# Designing an antibody Fv against a Providencia alcalifaciens LPD29 domain-containing protein

Target, the LPD29 domain-containing protein: MQQAETFEKVKITEEEQKQHEFNQGGELHRHNEKYNHLTQRESKSDSEIKLVGKNIRADLKKHFPKTKFSVRMRHYTAYSISWNYGSTVDNVDSILMKYKIGHFNAYEDYHYNEDTPFNVIYGGVDYVFTDRKYSDEKIEMAIQFLLKNMVSFIVLIRTL

Starting Fv, numbered sequentially along each chain: VH: QVQLVQSGAEVKKPGASVKVSCETSGYTLTYHRLSWVRQAPGHGLEWMGWIRPRRERTNYAQKLQGRVTMTTDTSTSTAYMELRSLRSDDTAVYYCARELQRARGEDYWGQGTLVTVSS VL: DIQMTQSPSSVSASVGDRVTITCRASQGIYDILAWFQHKPGKAPKLLIYAANKLASGVPSRFSGSGSGTDFTLTISSLQPEDFATYYCQQSLSRFYTFGQGTRLEIK

Co-folded model of the target and the binder:
């Protein structure tokens, strides 16, 4: 009787502790000043997918203000982000990865197979796709820059 | 160690409702999506919908909208699927399945529940 | 929404044969495709996820390939226990869809 009650009490305490840590993580994100430019999730009355889009755009504007991004919702499950120049895919991913729910985790973080504490506060989406392209215009500008430098080099060599 | 155990076979008449249970063990129910999938005799697998227990959110296949309700009871680690206004073409084996993560597939399935709808 | 079309509808093959089954999505789904094996009287079994990743406990004779719209499942050396119907599934969209199935029969 007492051993059975003690075991059950310990198990309940462990699950309560995990939920408390999850909620505490959410409150830390809610009050984190680096997210002051983001909109927090209100009620479940509106589209979480639209909230994610709003926050993605705010993050991109804050962290990559000189880059023009295309931010498009796909299939009501995903955002597709593309741009032609500027920061690398890795740099953009490091900012946007937090919006993805259900990311694969090592054994240590099993309970984040769906929502994370960040997602509960600022929104989550099933997939985030990032793709950096070089436009033909930017390629042509780079070619013209190289050609200009080659011509200048040739002129310099001839005057020696 | 992950296990999904479903309720037993049922025989129903057209117009009735059926509620299939799926008792989960070996994982925390609220950490994963759970899908319901059925197979009518002579037909392929048909996805019916999923539930996200933590969010208490559901998403149903369009053809079943308005006739299906998926719920969970976290205190008993049990998921439920209720299908109303049954028709003979609802005769099928019904499965619950845990989704590990998005894009990682349904890795554990219940044993299936045969629901027969006949007059 | 996203339709999944499998080919062939059925295939008859001998033990030891190499068998290939194809799946085409009606629009691009990246690599968000899974393959399932389903035997009568049993629950479906996950074989492949993310187009080409082998699920836990699945024999290495199973492999998947493809991305975008065209995907294949290959069994490199067919075994007697591989008699089943095989299904592809996309889970990119909010409505998951299965292919119509491919029945594998042994001669």
């Amino acid at each position: 009787m007492q051993q059975a009650e003690t075991f059950e009490k310990v198990k309940i305490t462990e699950e309560e502790q995990k939920q408390h840590e999850f909620n505490q993580g959410g409150e830390l994100h809610r009050h984190n000043e680096k997210y002051n430019h983001l909109t927090q999730r209100e009620s479940k009355s509106d589209s979480e997918i639209k909230l994610v889009g709003k926050n993605i755009r705010a993050d991109l504007k804050k962290h990559f203000p000189k880059t023009k991004f295309s931010v498009r919702m796909r299939h009501y499950t995903a955002y597709s982000i593309s741009w032609n120049y500027g920061s690398t895919v890795d740099n953009v991913d490091s900012i946007l990865m937090k919006y993805k729910i259900g990311h694969f985790n090592a054994y240590e973080d099993y309970h984040y197979n769906e929502d994370t504490p960040f997602n509960v506060i600022y929104g989550g989406v099933d997939y985030v796709f990032t793709d950096r392209k070089y436009s033909d215009e930017k390629i042509e500008m780079a070619i013209q820059f190289l050609l200009k430098n080659m011509v200048s080099f040739i002129v310099l060599i001839r005057t020696l | 160690q992950v296990q999904l155990v479903q309720s037993g076979a049922e025989v129903k008449k057209p117009g009735a409702s059926v509620k299939v249970s799926c008792e989960t063990s070996g994982y925390t129910l609220t950490y994963h999506r759970l899908s319901w999938v059925r197979q009518a005799p002579g037909h392929g697998l048909e996805w019916m919908g999923w539930i996200r227990p933590r969010r208490e959110r559901t998403n149903y296949a369009q053809k079943l909208q308005g006739r299906v309700t998926m719920t969970t009871d976290t205190s008993t680690s049990t998921a439920y699927m209720e299908l109303r206004s049954l028709r003979s073409d609802d005769t099928a084996v019904y499965y619950c399945a845990r989704e590990l993560q998005r894009a990682r597939g349904e890795d554990y399935w219940g044993q299936g529940t045969l629901v027969t709808v006949s007059s | 929404d996203i339709q999944m079309t499998q080919s062939p509808s059925s295939v008859s093959a001998s033990v030891g044969d190499r068998v290939t089954i194809t799946c085409r999505a009606s629009q691009g789904i990246y690599d968000i495709l899974a393959w399932f094996q389903h035997k009568p009287g049993k629950a479906p079994k996950l074989l492949i996820y993310a187009a080409n990743k082998l699920a836990s406990g699945v024999p290495s004779r199973f492999s998947g390939s493809g991305s975008g719209t065209d995907f294949t499942l290959t069994i490199s050396s067919l075994q007697p226990e591989d008699f089943a119907t095989y299904y592809c599934q996309q889970s990119l969209s909010r409505f998951y869809t299965f292919g119509q199935g491919t029945r594998l029969e042994i001669k």

All structures and binding effects here are model predictions, not experimental findings.

## Round 1

VH Q to L at position 101, with VL I to V at 32 and L to F at 92, is predicted to reduce affinity sharply. VH Q101 hydrogen-bonds to the backbone of target G102, which leucine's side chain cannot do; L101 instead bonds through its own backbone to target N113. VL V32 still rests on target Y127, and F92 keeps leucine's contacts while adding target A78. Lost polarity at 101 or crowding at 92 could be responsible.

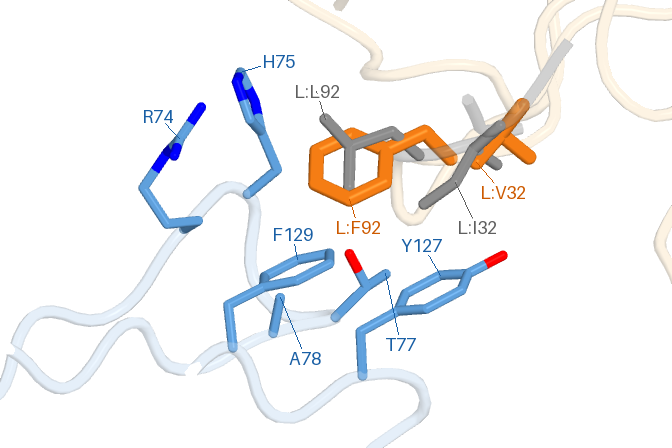
VL L92F and I32V beside target H75, A78, Y127 and F129, with old side chains gray, new ones orange and target residues blue. These views use one predicted model apiece and draw its polar contacts as dashes; the discussion ignores those that don't recur across predictions.

## Round 2

Following VH R to K at position 33, VL Y to L at 30 and VL R to F at 94, predicted binding is far weaker. In the working design, VH R33 forms salt bridges with target E114 and D126, while VL Y30 and R94 lie against target F129 and Y76, respectively. The variant has no reliable placement, so we cannot tell which loss matters.

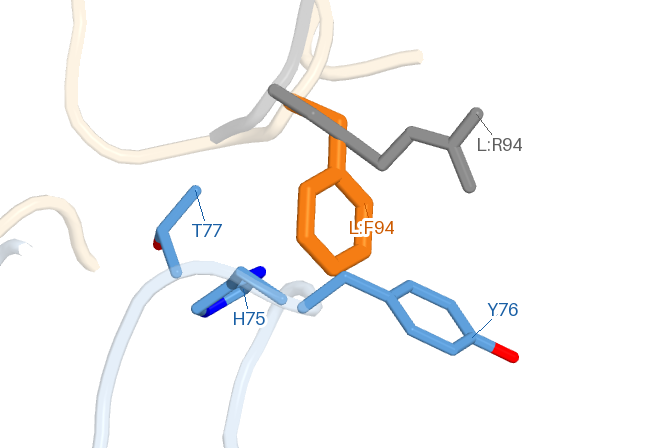
VL R94F near target H75, Y76 and T77, with the variant laid onto the earlier design's pose.

## Round 3

For VH R to N at position 52 and R to G at 55, the computed effect is strongly unfavorable. R52 pairs with target E114 and D115, and R55 with target E48 and D115. N52 offers just a hydrogen bond to D115, and G55 only grazes target K44. The Fv shifts, and although VH R57 picks up D115, VH R54 loses target Q19. This acidic patch probably needs positive partners.

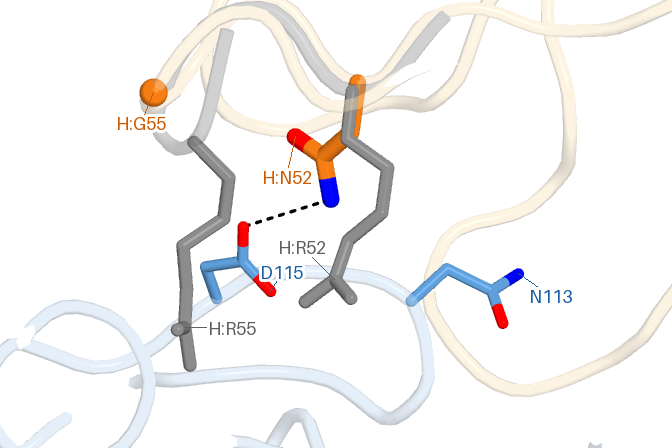
VH R55G and R52N near target N113 and D115, with the old binder laid onto the new pose.

## Round 4

The mutant with VL L to W at position 92 and R to K at 94 should bind much less avidly than the working design. L92 nestles among target H75, Y127 and F129, its backbone bonded to target T77, while R94 lies on target Y76. The variant cannot be placed with confidence. With round 1, this hints that 92 has little room for an aromatic ring, though neither round isolates it.

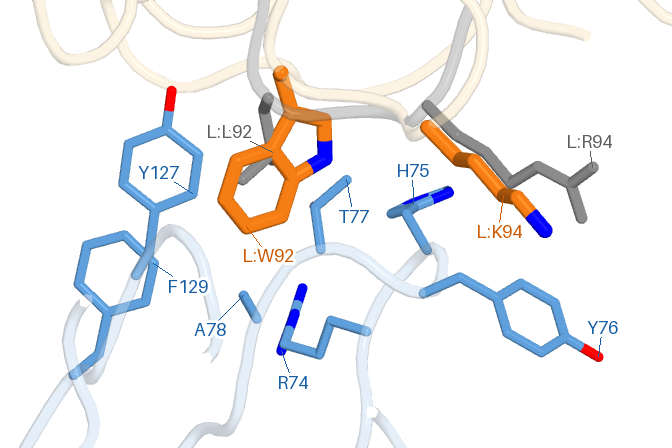
VL L92W and R94K near target H75, Y76, T77, Y127 and F129.

## Round 5

The variant with VH L to M at position 100, VH R to G at 102 and VL Y to D at 30 is predicted to bind less tightly. VH L100 only brushes target N113, while R102 rests on target D126 and Y127; neither replacement holds a steady contact. VL D30 stays against target F129 and adds a salt bridge to target R74. However, the Fv moves, and VH R33 and R54 lose their packing on target E114 and F22, which may outweigh the gain.

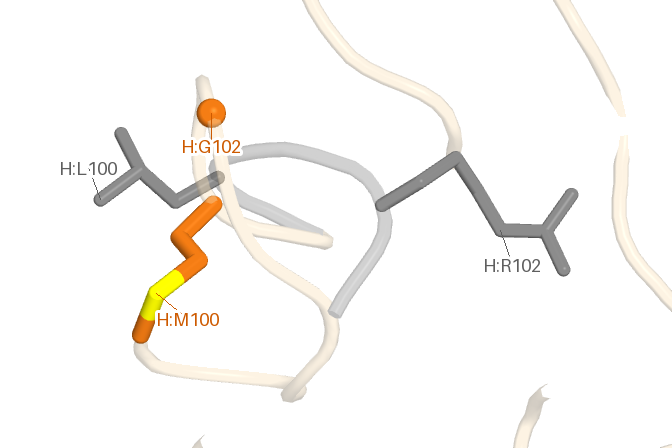
VH R102G and L100M, with the old binder laid onto the new pose and no target residue close enough to draw.

## Round 6

Consider VH Q to N at position 101, VH R to G at 102 and VL I to V at 32, which together improve predicted binding. N101 gives up glutamine's bond to target G102 but stays against target N113 and hydrogen-bonds to its backbone. VH G102 trades arginine's packing for a backbone bond to target K100, and VL V32 keeps target Y127. In CDR-H1, T28 gains a hydrogen bond to target E15, and Y31 pairs backbone to backbone with target E114.

Both VH G102 and VL V32 appeared in weaker variants, so context matters; perhaps a short polar 101 lets the loops settle. All three mutations enter the working design.

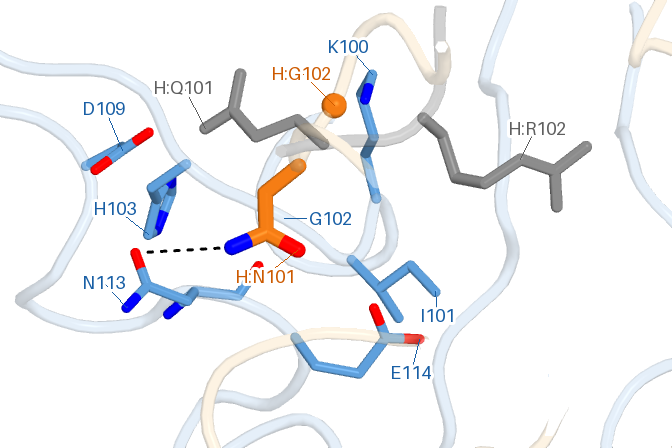
VH Q101N and R102G near target K100, G102, N113 and E114.

## Round 7

VH T to K at position 28, Y to N at 31 and R to H at 54 are together predicted to reduce affinity greatly. K28 loses the bond to target E15 and merely skims target K18. N31 lies against target Y110, giving up tyrosine's hold on target N113 and E114. H54 keeps target F22 but loses Q19 and D115, and VH R55 parts from target E48. New CDR-H3 contacts apparently cannot compensate for the shorter side chains at 31 and 54.

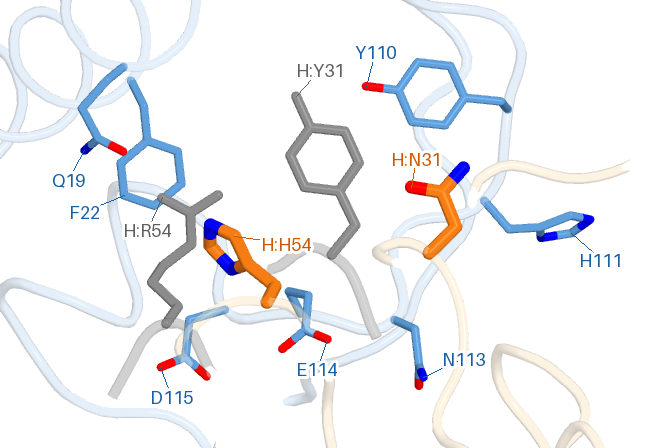
VH Y31N and R54H near target Q19, F22, Y110, E114 and D115.

## Round 8

Following VH R to E at position 57 and VL S to T at 91, the Fv is predicted to bind more strongly. VL S91 is by now only loosely touching target Y127, whereas T91 hydrogen-bonds to it through both backbone and side chain. VH Y31 also gains target H111, though VH T28 lets go of target E15.

The contacts do not explain any benefit at VH 57: arginine pairs with target E48 while sitting near the like-charged R41, and glutamate faces E48 with a like charge of its own. T91 is the more plausible contributor, but both mutations are carried forward.

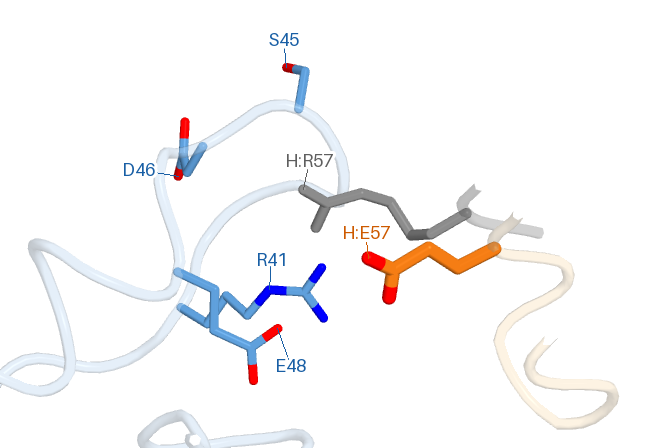
VH R57E near target R41 and E48.

## Round 9

For VH R to D at position 55, VH G to R at 102 and VL R to K at 94, the modelled effect is unfavorable. VH D55 pairs with target K44 but abandons E48 and D115, while VH R52 loses target E114 and R54 loses target Q19. VH R102 keeps the backbone bond to target K100 and adds packing on target F104. VL K94 has only fleeting contact with target H75 and T77, where arginine lay against Y76 and T77. I suspect the charge reversal at 55 most.

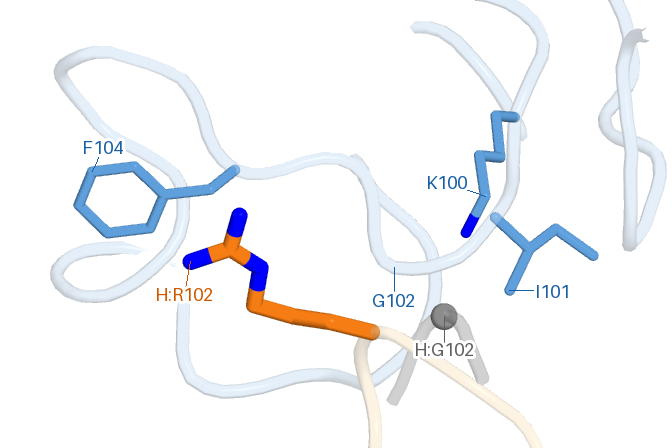
VH G102R near target K100, I101, G102 and F104.

## Round 10

The mutant with VH H to N at position 32, VH G to I at 102 and VL R to K at 94 should bind about as well as the working design, which stays unchanged. VH 32 is peripheral with either residue, I102 preserves the backbone bond to target K100, and VL K94 again sits loosely. VH T28 regains target E15, while Y31 swaps target H111 for Y112. This tolerance makes VH 55 the likelier cause in round 9, and VL 92 in round 4.

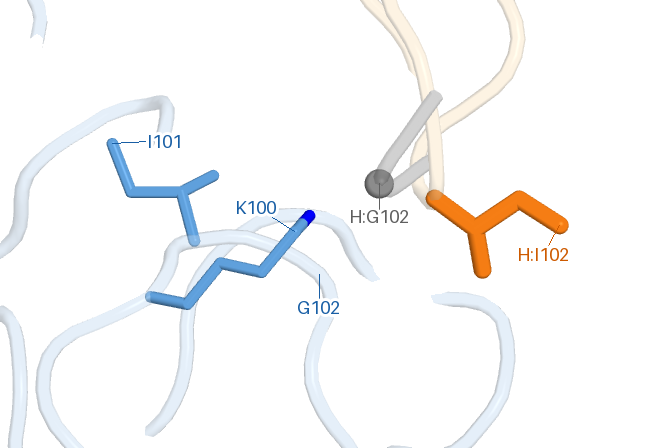
VH G102I near target K100, I101 and G102.

## Round 11

The variant with VH T to I at position 28 and E to D at 56 is expected to bind about as tightly, and is not kept. I28 replaces threonine's current hydrogen bond to target K18 with packing against E15 and K18 on the same helix, apparently an even trade. Neither acid at 56 has a lasting target contact.

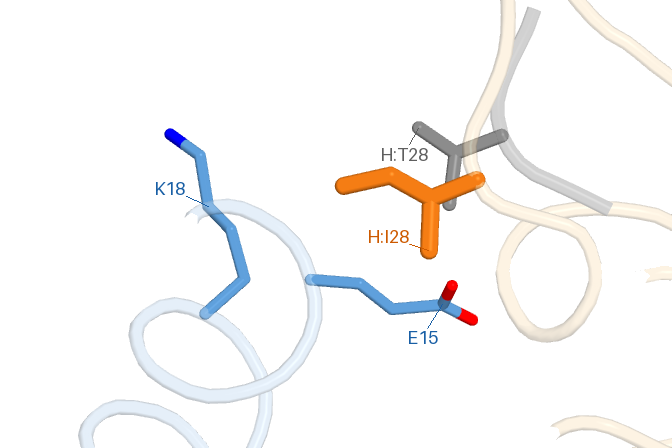
VH T28I near target E15 and K18.

## Round 12

Consider VH T to K at position 28 and T to S at 30, which leave predicted binding, and the working design, much as they were. K28 exchanges the bond to target K18 for a salt bridge with target E15. S30 loses only a glancing contact with target E114. Since lysine is tolerated here, round 7's decline more likely comes from 31 or 54.

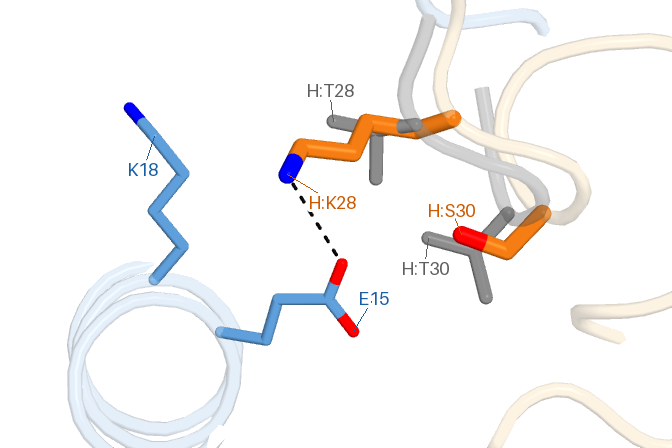
VH T28K and T30S near target E15 and K18.

## Round 13

VH Y to W at position 31, VH R to G at 54 and VL Y to L at 30 are predicted to lower affinity. VH W31 keeps the backbone pairing with target E114 and spreads over target K18, Y112 and N113, but loses H111. VL L30 still covers target F129. The clearest loss is at VH 54, where glycine has nothing to replace arginine's contacts with target Q19, F22 and D115.

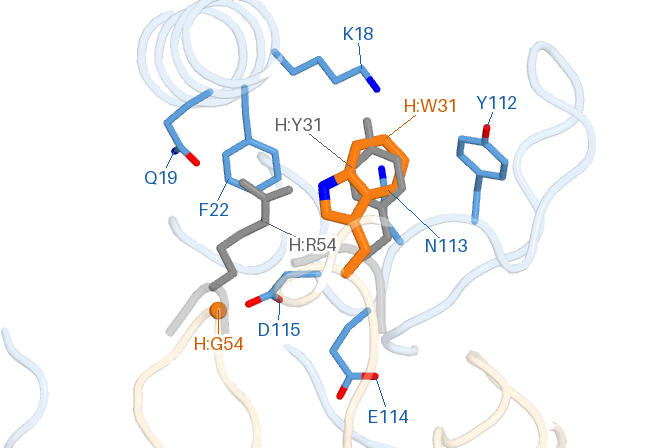
VH Y31W and R54G near target K18, Q19, F22, Y112 and D115.

## Round 14

Following VH R to G at position 55 and R to L at 104, predicted binding is weaker. G55 again forfeits the salt bridges to target E48 and D115. R104 pairs with target E114 and lies against Y127, whereas L104 only brushes Y127. VH H32 and G102 gain bonds to target N113, but G102 loses target K100. Removing positive charge beside the target's acids is the likely cost.

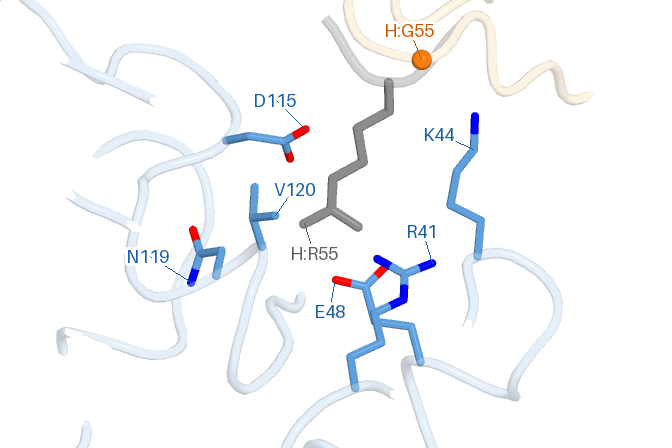
VH R55G near target R41, K44, E48 and D115.

## The final design

The best design is that of round 8, with VH E57, N101 and G102 and VL V32 and T91. Its interface is modelled with confidence, and it is predicted to bind better than the starting Fv.

Final sequence: VH: QVQLVQSGAEVKKPGASVKVSCETSGYTLTYHRLSWVRQAPGHGLEWMGWIRPRREETNYAQKLQGRVTMTTDTSTSTAYMELRSLRSDDTAVYYCARELNGARGEDYWGQGTLVTVSS VL: DIQMTQSPSSVSASVGDRVTITCRASQGIYDVLAWFQHKPGKAPKLLIYAANKLASGVPSRFSGSGSGTDFTLTISSLQPEDFATYYCQQTLSRFYTFGQGTRLEIK

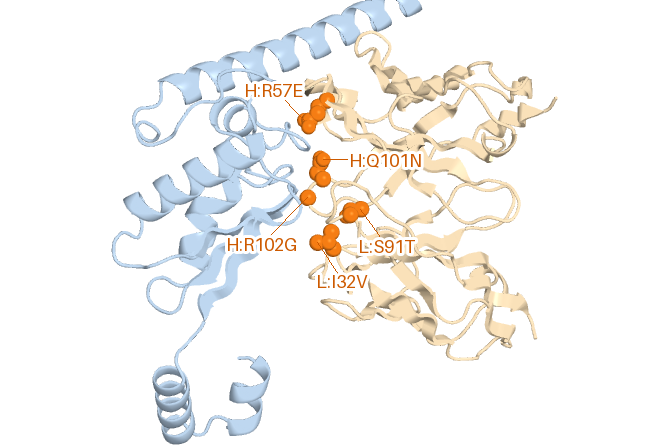
The whole final complex, with the target pale blue, the binder pale orange and side chains that differ from the start as orange spheres.

## What the predictions favor

The predictions favor arginines at VH 33, 52, 55 and 104, facing target E48, E114, D115 and D126. They also favor arginine at VH 54, reaching target Q19 and F22, and tyrosine at VH 31, against target H111. A short polar residue at VH 101 appears to suit target N113.

Around target H75, Y127 and F129, they favor modest side chains: VL V32, L92 and the hydrogen-bonding T91. VH 28, 30, 32, 56 and 102 and VL 94 tolerate at least some substitutions, and VH 57 need not be basic.

Avoid removing or reversing the charges facing the acidic patch, shortening VH 54, or placing an aromatic ring at VL 92. Because every round combines mutations, these preferences for individual positions remain inferences.